The target is a GNAT family N-acetyltransferase from Devosia sp.

Target sequence: MLRLKPLDASDLPIVEPWFDDTETQRWLGGREWPALGFSLQGPDRQLYLALDETTPVGLLDCETYPDNNASFAVLTAPEMRNRGIGRAILSAFMAEPAYSHISRFFAGIERGNVASAALMLSCSFVEGEEDEDGFIDFEYRRS

Starting minibinder sequence: MPRIKEIPAITEKGEKVTVLINLDINFAYWYDKKGKLYPAHFDPPEDAYYKLKGGRLKQLKVLN

Predicted complex (target, then binder):
């Protein structure tokens, strides 16, 4: 149903307008973010377009570490929020065969980003402590 | 023993840091002053980027 496609250059005009949204800018960044993310893709960092059939519904940015940890950031298309799409994106990501070796997924969620914290908890992530910069690591561990 | 290349750089706040590249596994990273490891990603030829907590991208300017 929902699938993750590695972001390519033809996807940029589709996703860049999502970064005009106030909530996206508050928590992630402006239009430069997906363009930089595309150019910075490599063996340990991949940006994905999330598709419901042919419909773009979001983005996922993944970094992998030598110790089989993966960090991520997830964005649901602003017009698609509050429909369970963020949970579907994260579920598809953790199920990707390319990440079957990952034993720990984590994301830093800024204080006040209630929607992202709720998303992490709905996906059975465990909330850590808030650090001095106001970020809380949420993590999911598996064998 | 991993082969490590060291690249001097400066943060946007002006702090001098060292980007490390493990050449055996092709992994670039740096540590902040609290010891937290951040993967680094180069936008060739002259700059590196890293992701802050929360997903924002920040620049490390490579020093010559």
């Amino acid at each position: 149903m929902l699938r993750l496609k590695p972001l390519d250059a033809s996807d940029l005009p589709i996703v860049e307008p999502w970064f005009d949204d106030t909530e996206t800018q508050r928590w992630l960044g402006g239009r430069e973010w997906p363009a930089l993310g595309f150019s910075l893709q490599g063996p340990d960092r991949q940006l994905y377009l999330a598709l419901d059939e042919t419909t773009p519904v979001g983005l996922l940015d993944c970094e992998t570490y030598p110790d089989n940890n993966a960090s991520f950031a997830v964005l649901t298309a602003p017009e698609m929020r509050n429909r369970g799409i963020g949970r579907a994106i994260l579920s598809a990501f953790m199920a990707e065969p390319a990440y079957s070796h990952i034993s720990r997924f984590f994301a830093g969620i800024e204080r006040g980003n209630v929607a992202s914290a709720a998303l992490m908890l709905s996906c059975s992530f465990v909330e850590g402590e808030e650090d001095e910069d106001g970020f809380i690591d949420f993590e999911y561990r598996r064998s | 023993m991993p082969r490590i290349k060291e690249i001097p750089a400066i943060t946007e706040k002006g702090e001098k840091v060292t980007v490390l590249i493990n050449l055996d596994i092709n992994f670039a990273y740096w540590y902040d002053k609290k010891g937290k490891l951040y993967p680094a990603h180069f936008d060739p030829p002259e700059d590196a980027y890293y992701k802050l907590k929360g997903g924002r991208l920040k620049q490390l300017k490579v020093l010559n």

Every structure and effect described here is a computed prediction, not a measurement.

The first mutant carries H41->Q. In the starting binder, H41 sits on strand 5, lies against the target's L40, R45 and E63, and forms a hydrogen bond with E63. Carrying H41->Q, the binder is predicted to attach far less firmly, and it can no longer be placed reliably on the target. Glutamine can also form hydrogen bonds, so the loss suggests that the flat ring of histidine matters, both for packing and for aiming that bond. The starting design remains the running best.

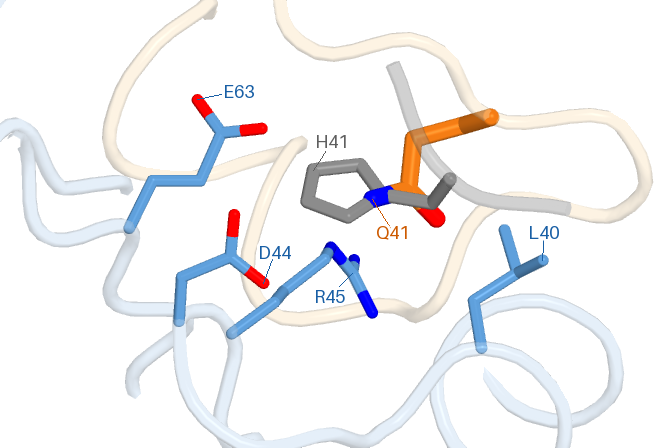
H41->Q laid onto the earlier pose near target L40, D44, R45 and E63, with the old side chain gray, the new one orange and target residues blue. These views use one predicted model apiece and draw its polar contacts as dashes; the text goes by what most predictions agree on, which may be fewer bonds.

Further along strand 5, D43->Y replaces an aspartate that rests against target L40. The bottom line is improved predicted binding, and this mutant becomes the running best. The tyrosine reaches target L36 and S39 as well as L40, and an aromatic ring probably suits these leucines better than a carboxylate does. Other contacts shift too: binder Y50 takes over from Y49 against the two leucines, and binder K36 gains a salt bridge to target D137 while K34 loses its bridge to target E132.

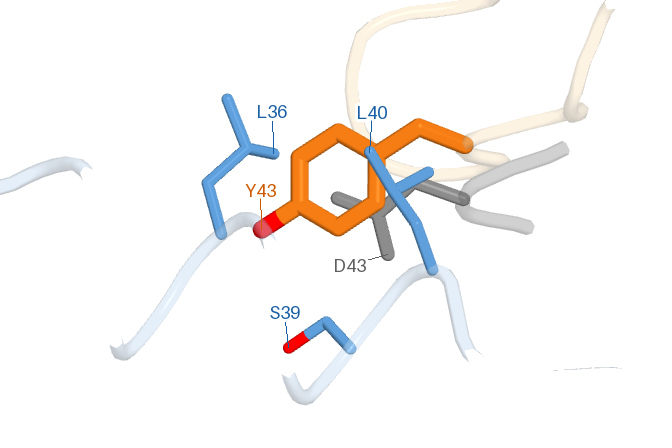
D43->Y beside target L36, S39 and L40.

R56->K alters a strand 7 arginine that touches target W27 and L28, pairs with E110 and hydrogen-bonds to the backbone of R26. The mutation boosts predicted affinity and is kept. Lysine preserves the packing and the salt bridge, though here it lacks the backbone bond, and binder L52 gains a contact with target D61. The slimmer cation may fit more easily, but the contacts do not clearly explain the gain.

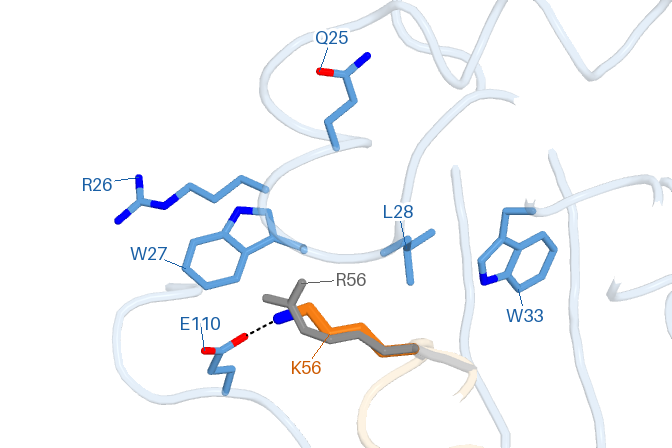
R56->K among target R26, W27, L28 and E110.

The next mutant combines F27->W and G55->F. Binder F27, on strand 3, lies against target D44 and P66, while the loop residue G55 hydrogen-bonds through its backbone to target W33. With both mutations, the binder is expected to hold far less firmly, and neither is kept. No dependable binding arrangement emerges. Either added bulk could be at fault, and this mutant cannot separate the two.

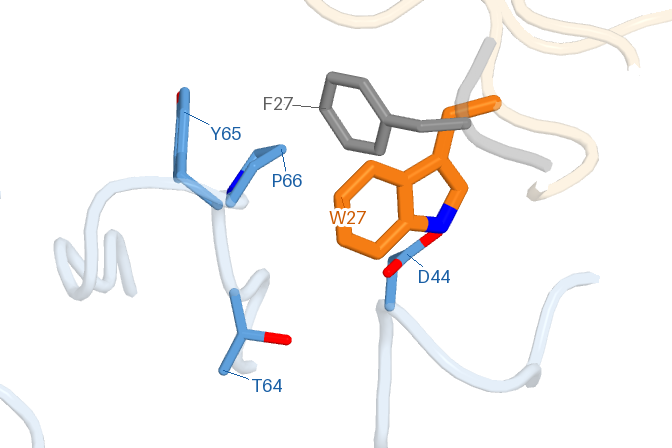
F27->W laid onto the earlier pose near target D44, T64, Y65 and P66.

Y50->F removes the hydroxyl from the strand 6 tyrosine that now covers target L36 and L40. The result is much poorer predicted binding, with no trustworthy placement of the binder, so Y50 stays. The contacts do not explain this, since phenylalanine should pack against leucines just as well. The hydroxyl may help to set the ring or the strand in position.

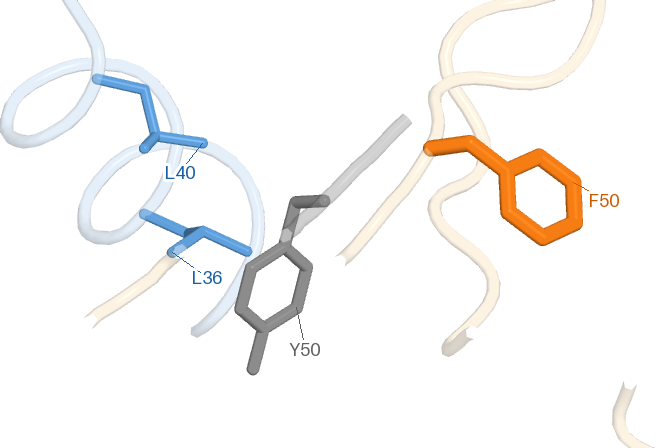
Y50->F next to target L36 and L40.

On strand 4, L37->E puts an acid in place of a leucine that leans on target Y65. The mutation compromises predicted affinity and is set aside. The glutamate only grazes Y65, so the likely cost is the loss of nonpolar contact with the ring.

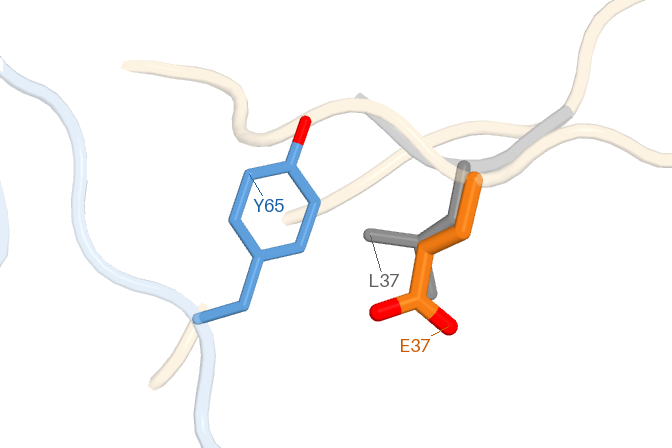
L37->E next to target Y65.

L52->H and G54->M are made together. Binder L52, on strand 6, contacts target D61 and E63, and G54, in the following loop, brushes target W27, L28, G108 and F135. Carrying this pair, the binder is predicted to attach far less firmly, and the running best is unchanged. The mutant has no well-defined position on the target. Methionine may crowd the loop, histidine may fit poorly beside the acids, or both.

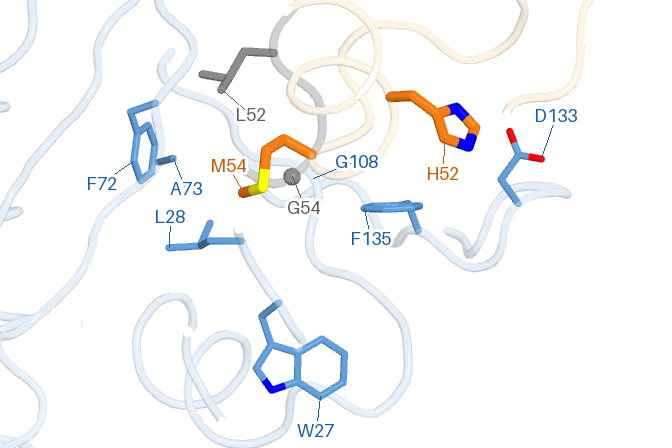
L52->H and G54->M among target W27, L28, F72, A73, G108, D133 and F135.

Q59->K changes a strand 7 residue that makes no consistent contact with the target. The verdict is that predicted binding is essentially unaffected, and Q59 is retained. The lysine finds no lasting partner either, which probably explains why the extra charge counts for so little.

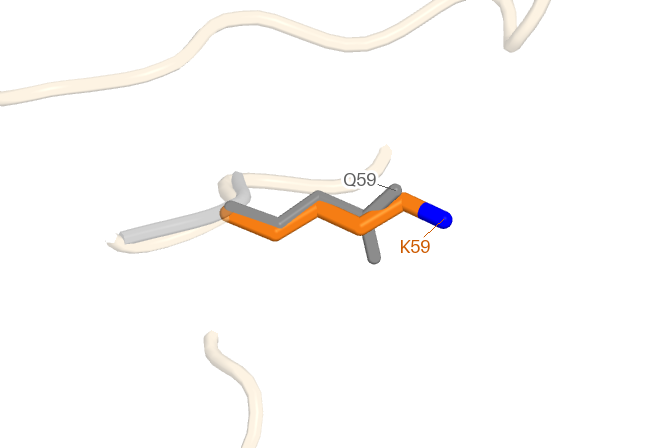
Q59->K, with no target residue close enough to be drawn.

G54->V now changes the loop glycine alone, where it skims target W27, L28, G108 and F135. The mutation severely compromises predicted affinity and is dropped. The binder cannot be located with confidence. The loop probably needs either the small size of glycine or the backbone angles it allows, which would also suffice to explain the loss in the mutant containing G54->M.

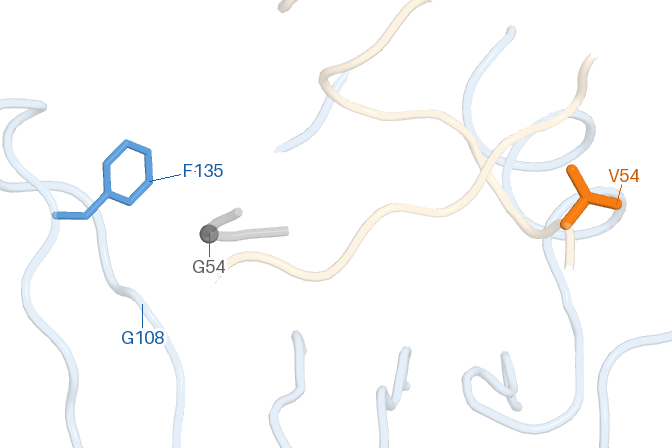
G54->V laid onto the earlier pose near target G108 and F135.

F42->Y adds a hydroxyl to a strand 5 ring that only just reaches target L40. With F42->Y, the binder is expected to attach about as firmly as before, and F42 stays. Tyrosine makes the same glancing contact, so the hydroxyl apparently has little to offer the interface.

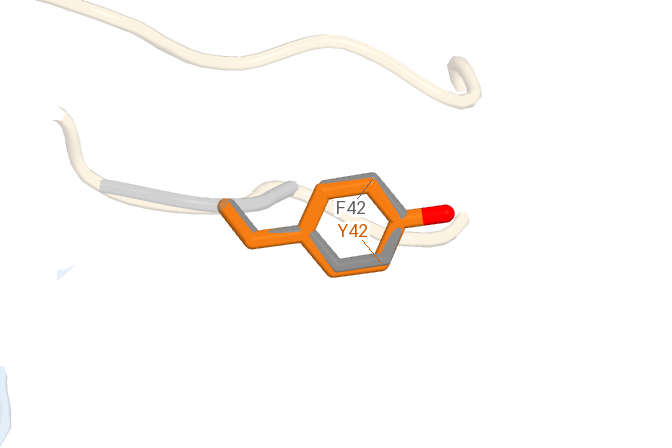
F42->Y, with no target residue within drawing range.

K53->Y replaces a strand 6 lysine that forms salt bridges with target D131 and D133 and lies along F135. The bottom line is far poorer predicted binding, so K53 remains. The tyrosine does pack, against target F106, G108 and F135, but the salt bridges are gone. Binder Y50 and L57 also lose touch with target L40, and G55 loses its hydrogen bond to target W33. The lysine's charge pairs therefore seem to help seat this whole segment.

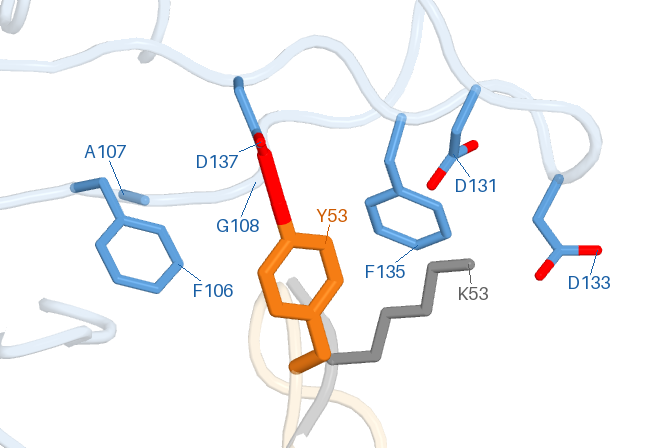
K53->Y among target F106, G108, D131, D133 and F135.

The next mutant pairs L37->E with L52->R. In the running best, L37 rests on target Y65, and L52 on target D61 and E63. Together the mutations boost predicted affinity, and both are carried forward. E37 again makes only faint contact with Y65. R52, however, forms salt bridges with both acids, hydrogen-bonds to target S71 and the backbone of D61, and packs against F72 and A73. Because L37->E alone is unfavorable in the same background, the gain most likely comes from the arginine, whose guanidinium group offers the charge and hydrogen-bond donors that leucine lacks.

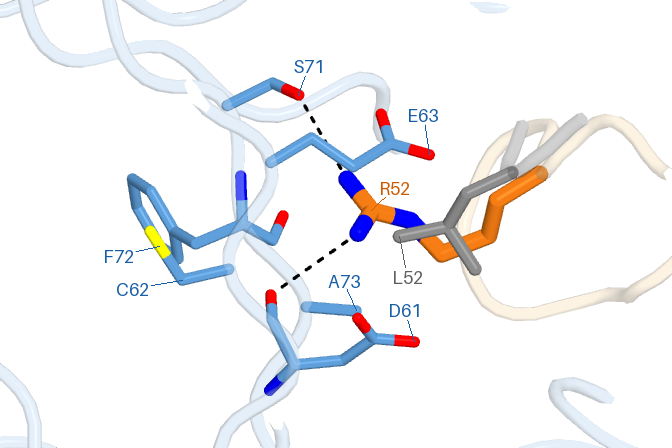
L52->R among target D61, E63, S71, F72 and A73.

G55->L gives a side chain to the glycine whose backbone bonds to target W33. Carrying G55->L, the binder is predicted to attach much more weakly, and the glycine is kept. No reliable complex emerges. As the mutant containing G55->F fares similarly, this position probably lacks the room or the backbone geometry for a large side chain.

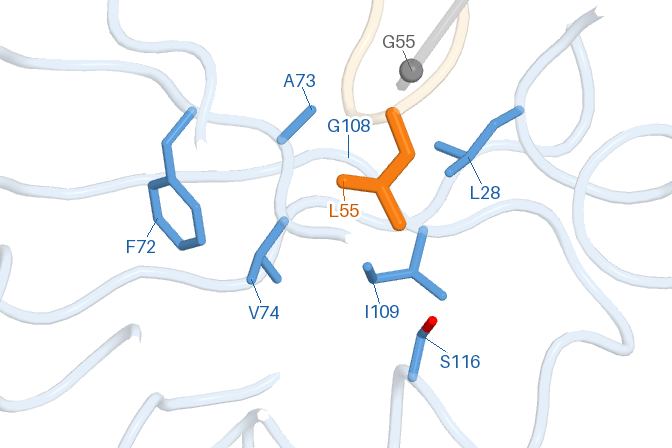
G55->L among target L28, F72, A73, V74, G108, I109 and S116.

Y43->F takes the hydroxyl off the tyrosine introduced earlier, which at this stage contacts target S39 and L40. On balance, predicted binding is unaffected, and Y43 stays. Phenylalanine keeps both contacts, although binder R52 loses its contact with target A73. The benefit at position 43 thus appears to come from the ring. The same substitution is very costly at position 50, so two tyrosines on one patch need not be doing the same job.

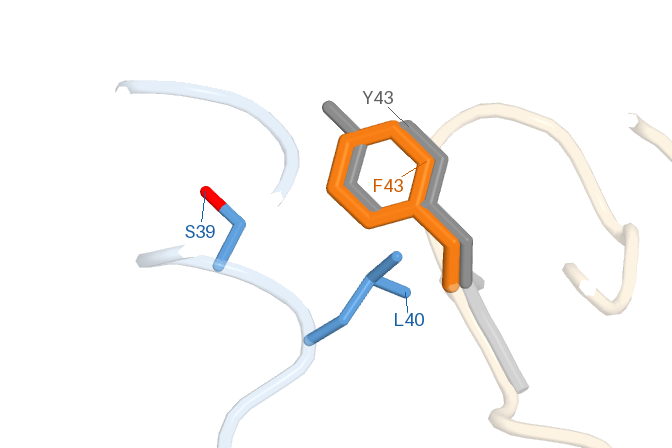
Y43->F beside target S39 and L40.

L57->P alters a strand 7 leucine nestled against target W33, L36 and L40. The mutation sharply compromises predicted affinity and is discarded. The binder's placement becomes uncertain. Proline has a shorter nonpolar reach and no backbone NH, so it probably disturbs both the packing and the strand.

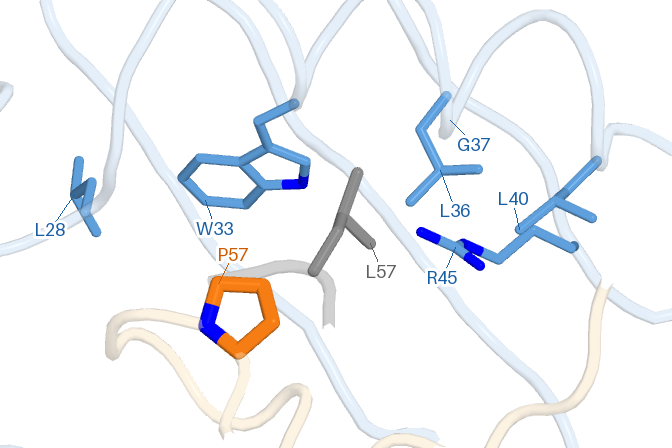
L57->P near target L28, W33, L36 and L40.

K51->Y changes a strand 6 lysine that pairs with target D61 and E63 in the starting design but has no stable target contact in the running best. With K51->Y, the binder is expected to attach more firmly, and this mutant becomes the running best. The tyrosine has no stable target contact either. Elsewhere, binder E37 settles against target Y65 and K53 against target D133, while H41 loses its packing with target E63. The effect may be indirect, perhaps through tyrosine's preference for strands, but the contacts leave the cause open.

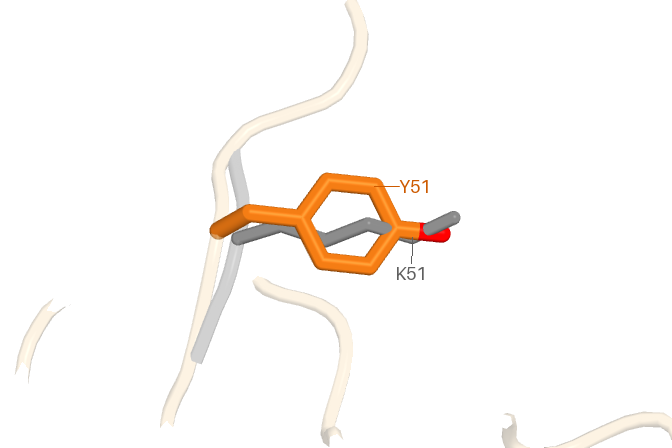
K51->Y, with no target residue near enough to be shown.

The best design overall carries L37->E, D43->Y, K51->Y, L52->R and R56->K. Its interface is modelled with confidence, and its predicted binding is far better than that of the starting design.

Final sequence: MPRIKEIPAITEKGEKVTVLINLDINFAYWYDKKGKEYPAHFYPPEDAYYYRKGGKLKQLKVLN

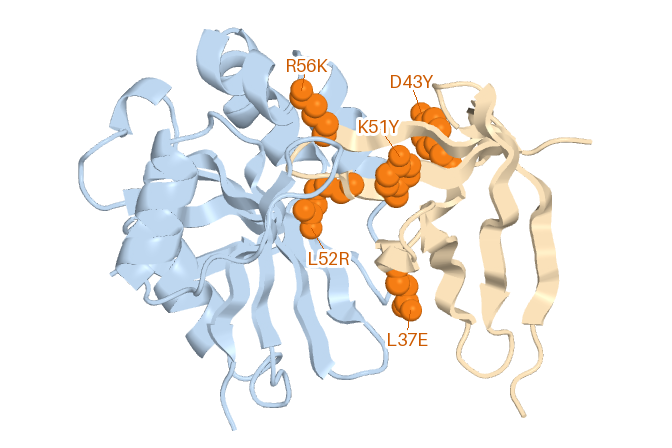
The final complex, with the target pale blue, the binder pale orange and the side chains that differ from the start as orange spheres.

The predictions favor a binder that covers the target's nonpolar helical patch and meets its acids with well-placed polar groups. Target L36 and L40 are best served by an aromatic ring at binder position 43, tyrosine at 50 and leucine at 57, which also reaches target W33. Among the target's acids, D61 and E63 favor arginine at 52, D131 and D133 lysine at 53, and E110 lysine at 56, while histidine at 41 adds a hydrogen bond to E63. Tyrosine is favored at 51 despite having no steady contact, and the changes tried at 42 and 59 make little difference.

The predictions argue against replacing the glycines at 54 and 55 with bulky residues, and against glutamine at 41, phenylalanine at 50, tyrosine at 53 and proline at 57. Glutamate at 37 is unfavorable when introduced alone, so its presence in the final design is no reason to copy it.